An arginine on a loop of a CarD-like/TRCF RNAP-interacting domain-containing protein from Clostridiaceae marked this binding site, with tyrosine-rich strands on one side and polar helices on the other. An 89-residue helical minibinder lay across it.

Target sequence: MFQKNDMVLYRTEGIYKVKDVCVPDISGASDRLYYVMQSLTTDTTAYTPVDADITMRRVVSREVALKALEDLPEMETMDLSTKSHKHLKDFYQKAIQDQAFDNLLVLYKSILNKQDCLKEENKKLCQTDMTFLRKTESLLSQELSIALGIIKDEAVGYLEKSLTVQ

Starting binder: NLERVKPVIQFYIHEAADELGEDLYESEDFKKAKEILMEVFFSYQKNGIKLSVAREKFEKLVREQVDDPEIRELFKAIFDRFEEFLAKQ

In silico complex, binder last:
Amino acid sequence: MFQKNDMVLYRTEGIYKVKDVCVPDISGASDRLYYVMQSLTTDTTAYTPVDADITMRRVVSREVALKALEDLPEMETMDLSTKSHKHLKDFYQKAIQDQAFDNLLVLYKSILNKQDCLKEENKKLCQTDMTFLRKTESLLSQELSIALGIIKDEAVGYLEKSLTVQ
Amino acid sequence: NLERVKPVIQFYIHEAADELGEDLYESEDFKKAKEILMEVFFSYQKNGIKLSVAREKFEKLVREQVDDPEIRELFKAIFDRFEEFLAKQ
């Protein structure tokens, strides 16, 4: 159960701040407890029952984030060799819906590794790969910005450095 | 009272979204429909247009920009629910 001021990853959208846990004073609302949450990136307020079957988790701590980035070079990449775009899209969607911070890092690493391999063959990522690379980077940079207390551009820099450490 | 409208419409959007899978929630059609709805209500609040005019504008923009029939019906239902709320004010 989340508390006021918790920072959470909401579904696959992005980071929200829990502003209140209450029964909303809104016409037509049930007499249930809701999380009232504000997007950090948009002018959106989310209302989610505390007992809803909606995937959400807390932003990782600074210590967890730094450890994961330190471990990232040694993490095994995913096999992204695929026979069809439909299977690849479904794979990416399920991977992001899992939400786990380490899995998002591995997914990001895996797509970049695929990009590097294709680049050596004078090829480029397909649109599906690019879409999910951008999505994964956005989620990671938002979470790292909060966990590390830095701006998003610096969070992307940390992520890139962790992948290129020799 | 107009500042109280935004929380109500956001609540109705997210209550409807609780039943959507991530494919539809993250779809471009859902995002467009949400933007259209919020834009139309901003015009209603700010410019004082009639609610019937706001509905015509909403339905025109959804017809032009939103392809998925399930998303169209979802947001029509959200608009109906919001009209009912306003009628009780």

Nothing was measured in the lab; both the structures and the effects of the swaps were computed. The binder's first helix ran along the target's strands and the loop carrying I26, while its second faced target R11, T12 and E13. Each variant was made from the running best and compared with it.

R4K+H14S made the modelled interaction much stronger. Binder position 4 had no lasting contact before or after. Binder H14, in the first helix, had touched target Y10 and A46 and hydrogen-bonded to the T45 backbone. Serine instead nestled against A46 and Y47 and bonded to the Y47 backbone, while binder D18 reached target I54. A small hydroxyl may suit this strand better than a ring, though the swaps were not separated. Both were carried forward.

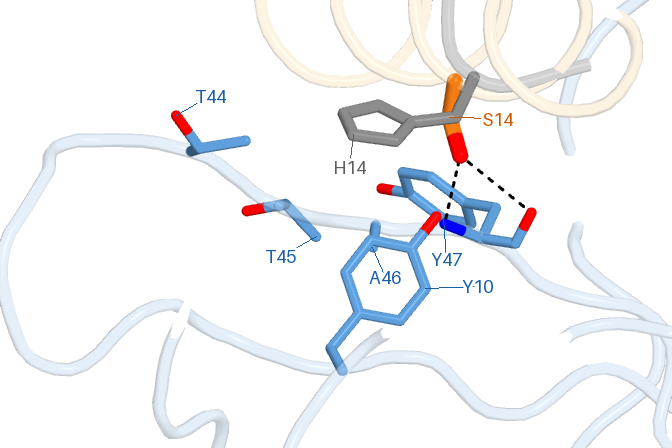
H14S beside target Y10, T45, A46 and Y47, with the old side chain gray, the new one orange and the target blue. In every panel, a dashed line is a polar contact in that particular model; the discussion ignores those that don't recur across predictions.

I13V+E22Q+E26D scored far below the running best. Binder position 13 stayed out of contact. In the second helix, neutral Q22 kept a hydrogen bond to target R11 but gave up the salt bridge. The shorter D26 still bonded to target T12 but lost the E13 backbone and K135. Losing these charge pairs was a plausible cause.

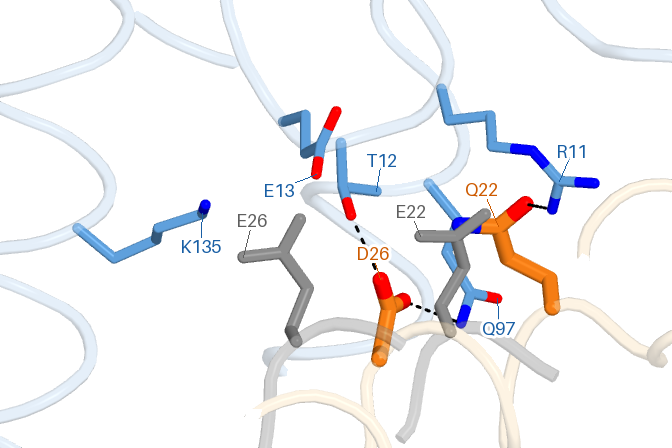
E22Q and E26D near target R11, T12, E13, Q97 and K135.

A17F+D18Q+Y25K was predicted to bind much worse. Binder F17 leaned on target R11 in place of a backbone hydrogen bond, and Q18 only grazed I54. Binder Y25 had rested against target R11 and bonded to E13. Lysine lost both contacts and brought a positive charge near the arginine, probably repelling it.

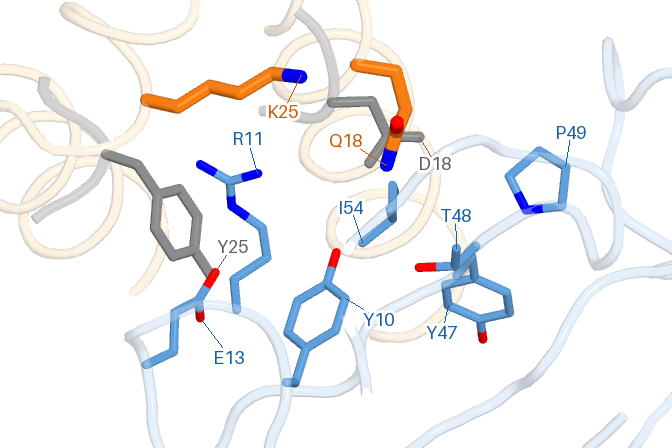
D18Q and Y25K with target R11, E13, Y47 and I54.

With V8I+F11L+D23F, the modelled interaction weakened sharply. Binder I8 made fuller contact with target I26, and L11 touched the same I26, A29, Y34 and Y47 as phenylalanine had, though perhaps less snugly. Binder F23 lay against target Q93 and Q97 but could not keep aspartate's bonds to K89 and Q93. Binder E22 also lost its R11 salt bridge, so the added hydrophobic contact came at a polar cost.

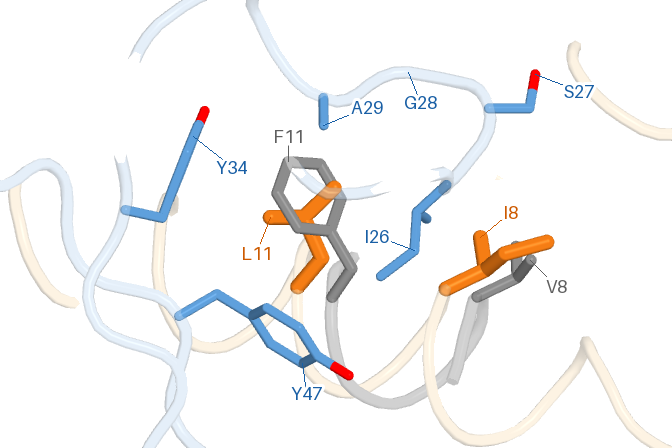
F11L and V8I among target I26, A29, Y34 and Y47.

S14A+L20F+K34R scored far lower. The binder could not be placed reliably, leaving only its old contacts as clues. Alanine removed the hydroxyl beside target Y47, phenylalanine enlarged a loop residue whose backbone bonded to R11, and arginine replaced a third-helix lysine that bonded to T44.

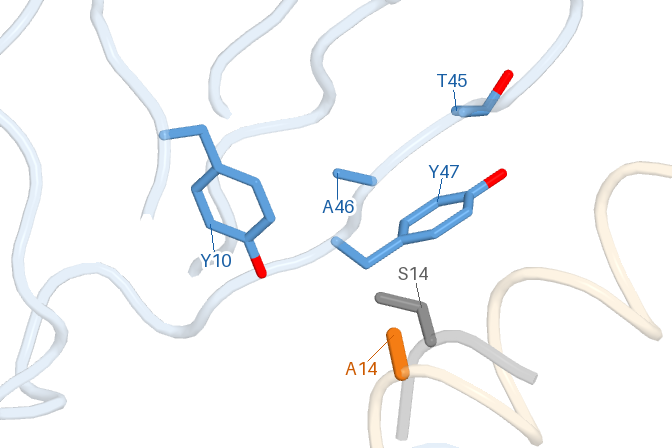
S14A next to target T45, A46 and Y47.

P7Y+Y25F+K34F was predicted to destabilize the complex greatly, and its binding position was uncertain. Binder P7 had only brushed target I26 and Y47, where tyrosine might crowd. The two phenylalanines removed groups able to hydrogen-bond to target E13 and T44.

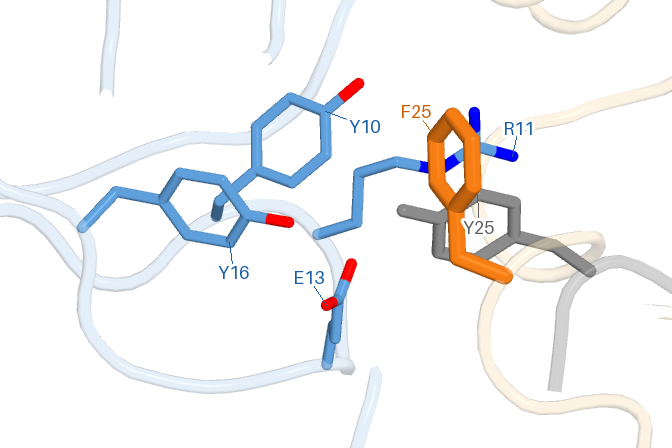
Y25F, laid onto the earlier design's pose, near target R11 and E13.

E15Q+E26D made the modelled interaction weaker. Binder position 15 skimmed the target in either form. D26 again held target T12 without reaching the E13 backbone or K135, and binder Y12 and D18 lost their contacts with target S27 and I54. The shorter reach at 26 may have contributed.

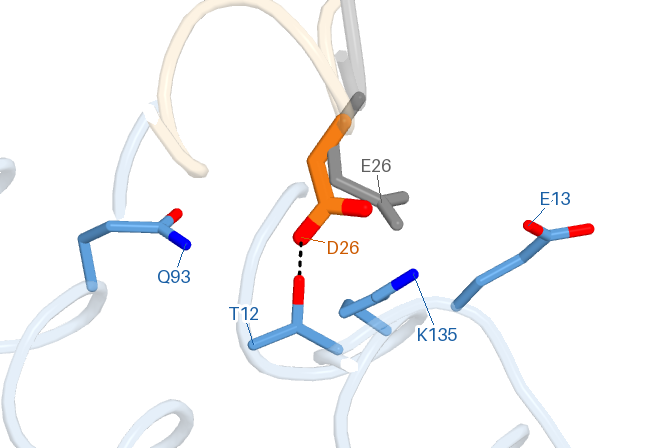
E26D beside target T12, E13 and K135.

For K6T+D23E+E26K, predicted binding was much worse, with no dependable arrangement of the chains. Threonine removed the charge that had paired binder K6 with target D43, and glutamate lengthened the acid facing K89. Lysine at binder position 26 reversed the charge facing target K135, which would be expected to repel it.

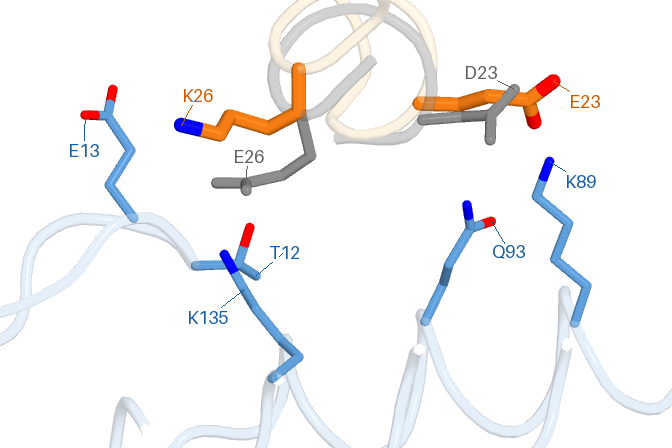
E26K and D23E with target T12, E13, K89, Q93 and K135.

P7I+L20W+E22Y fell far below the running best. Binder I7 gained contact with target I26, but W20 lost the backbone bond to R11 and found no replacement. Binder Y22 covered target R11, T12 and E13 without glutamate's salt bridge or hydrogen bond, suggesting that bulk could not stand in for charge there.

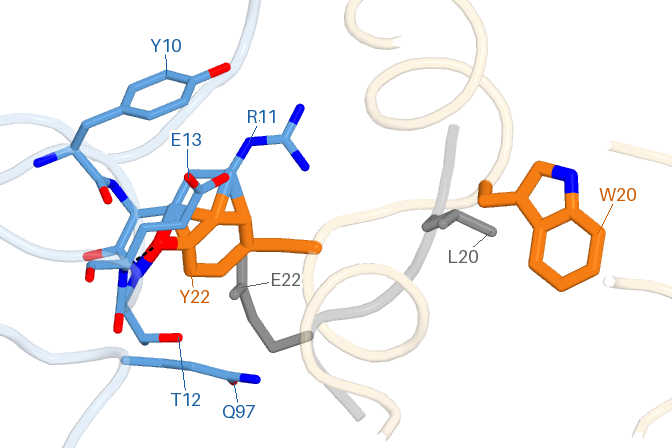
E22Y and L20W around target R11, T12 and E13.

V8Q+D23Q+F42D was predicted to bind better. Binder V8 had scarcely met target I26, whereas glutamine lay against S27 and bonded to its backbone, a role binder Y12 gave up. Q23 kept the hydrogen bond to target Q93 but dropped the K89 salt bridge, and position 42 remained out of contact. Binder F11 also gained target G28. A closer fit to that loop may explain the gain, although no swap was isolated. All three joined the running best.

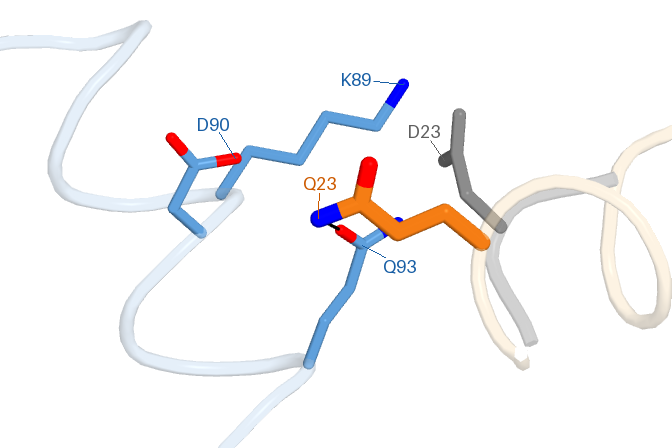
D23Q facing target K89, D90 and Q93.

Q10H+E22Q+E26D weakened the modelled interaction greatly. In the first helix, binder Q10 had hydrogen-bonded to target T45 and the D43 backbone. Histidine touched T44, T45 and Y47 but made neither bond. Binder positions 22 and 26 again lost their salt bridges, and new ones from binder D18 to target R11 and binder K34 to target E13 apparently did not compensate.

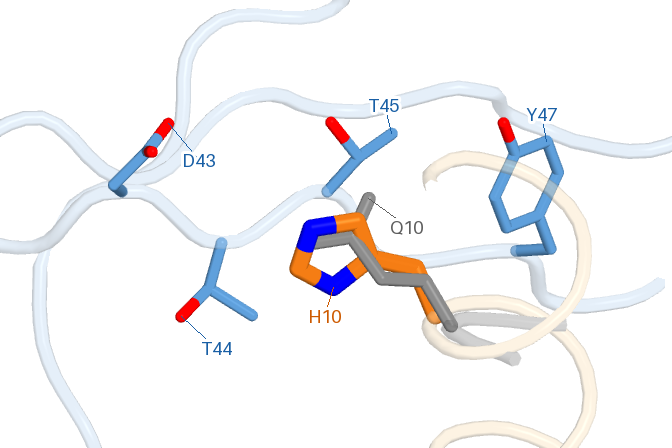
Q10H alongside target D43, T44, T45 and Y47.

E22D+Q23D+E26D scored about level with the running best and was not kept. Binder D23 was left only grazing target Q93. However, D22 retained the salt bridge to target R11, and this time D26 reached K135 as well as T12. Shorter acids therefore seemed tolerable when both charge pairs survived.

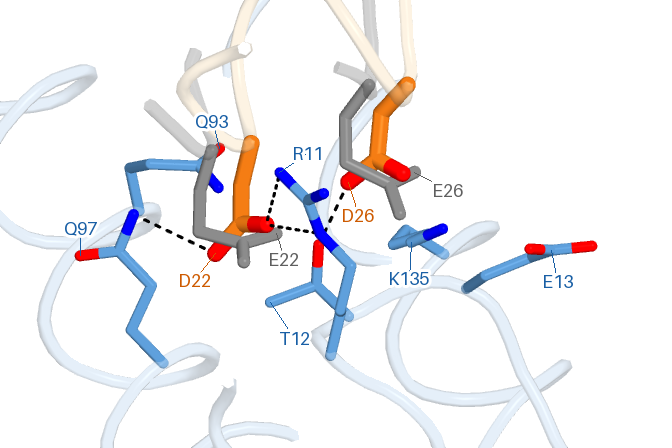
E22D and E26D near target R11, T12, Q97 and K135.

E22Q+M38I was predicted to destabilize the complex. Binder I38, in the third helix, added a contact with target D43, while Q10 traded its side-chain partner on T45 for that residue's backbone. Binder Q22 hydrogen-bonded to both target R11 and T12, so the decline hinted that neutral bonds were an incomplete substitute for the salt bridge.

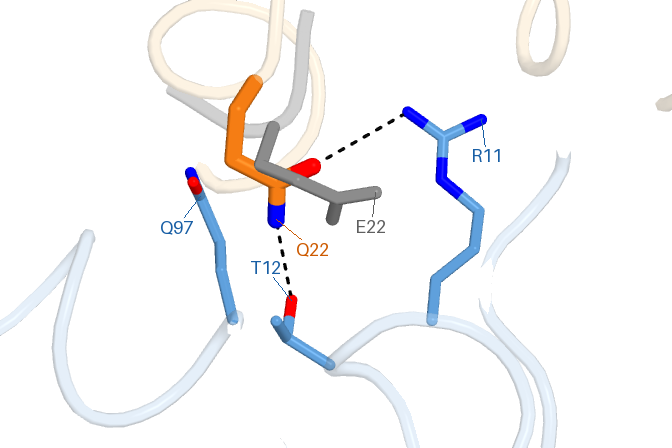
E22Q with target R11, T12 and Q97.

Q10H+E22Q scored well below the running best, by a large margin. Binder H10 kept the bond to the target D43 backbone but not the one to T45, and Q22 touched only Q97. With binder E26 unchanged, this showed that the earlier drop seen with these swaps did not require E26D.

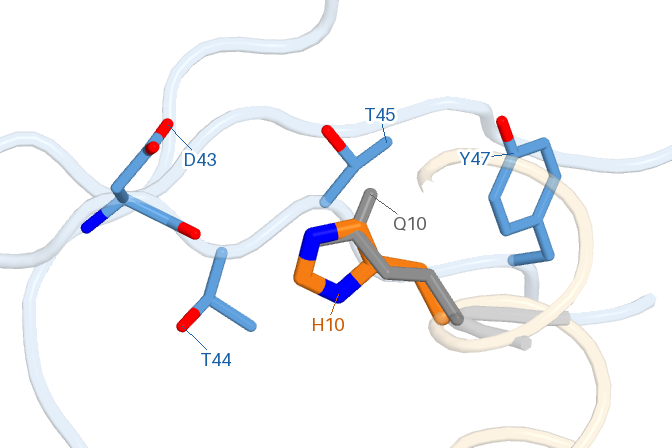
Q10H against target D43, T44, T45 and Y47.

With P7F+Q8S+E26T, binding was predicted to be much worse, and the model settled on no trustworthy placement. Phenylalanine added bulk near target I26 and Y47, serine shortened the side chain that had reached S27, and threonine removed the charge paired with K135. Any of these could have mattered.

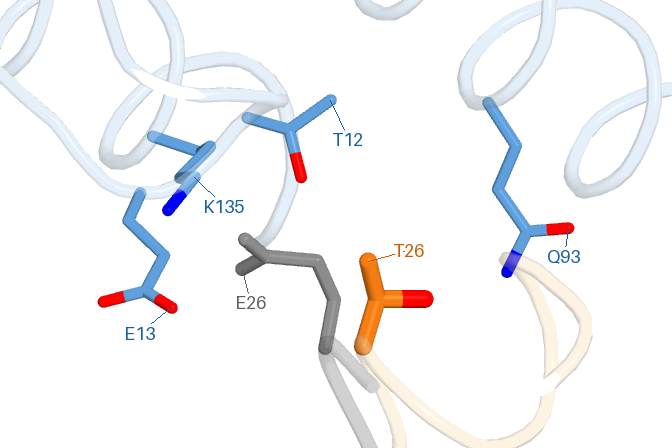
E26T near target T12, E13 and K135.

F11D+S14R+E26K made the modelled interaction far weaker and left the binder's position unresolved. Aspartate put a charge where binder F11 had sat among largely nonpolar target residues. Arginine probably overfilled the space by target A46 and Y47, and K26 again opposed the charge of K135.

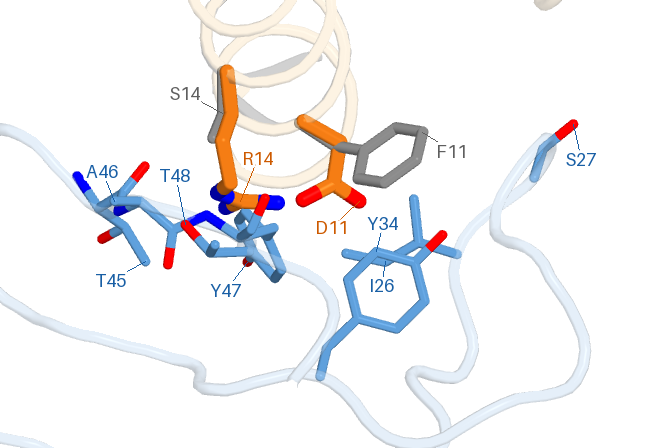
F11D and S14R, laid onto the earlier design's pose, with target I26, Y34, A46 and Y47.

The best design overall carried R4K+V8Q+H14S+D23Q+F42D. It was predicted to bind much better than the start, with a confidently modelled interface.

Final binder: NLEKVKPQIQFYISEAADELGEQLYESEDFKKAKEILMEVFDSYQKNGIKLSVAREKFEKLVREQVDDPEIRELFKAIFDRFEEFLAKQ

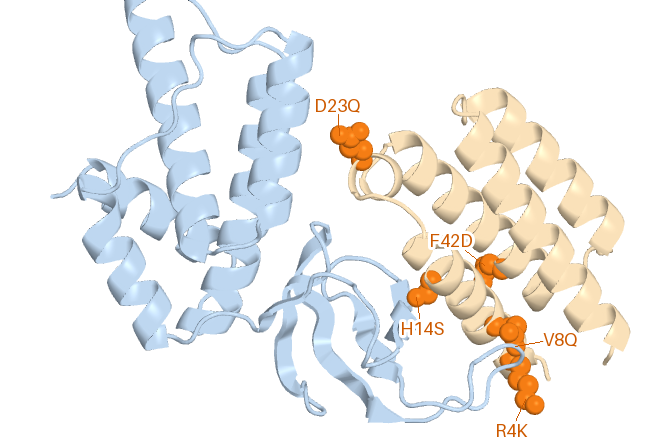
The final complex, with the target pale blue, the binder pale orange and side chains that differ from the start shown as orange spheres.

Because swaps always came in groups, the lessons for single positions remained inferences. In the binder's first helix, the predictions favored phenylalanine at 11 among target I26, A29, Y34 and Y47, and a small hydroxyl at 14 for the Y47 backbone. They also favored glutamines at 8 and 10 for target S27, D43 and T45. In the second helix, they favored acids at 22 and 26 paired with target R11 and K135, tyrosine at 25 between R11 and E13, and glutamine at 23 for Q93. Binder lysines at 6 and 34 supported the interface at target D43 and T44. The changes to avoid were loss of the acid at binder position 22, positive charge at 25 or 26, charge at 11, and large side chains at 7, 14 or 20.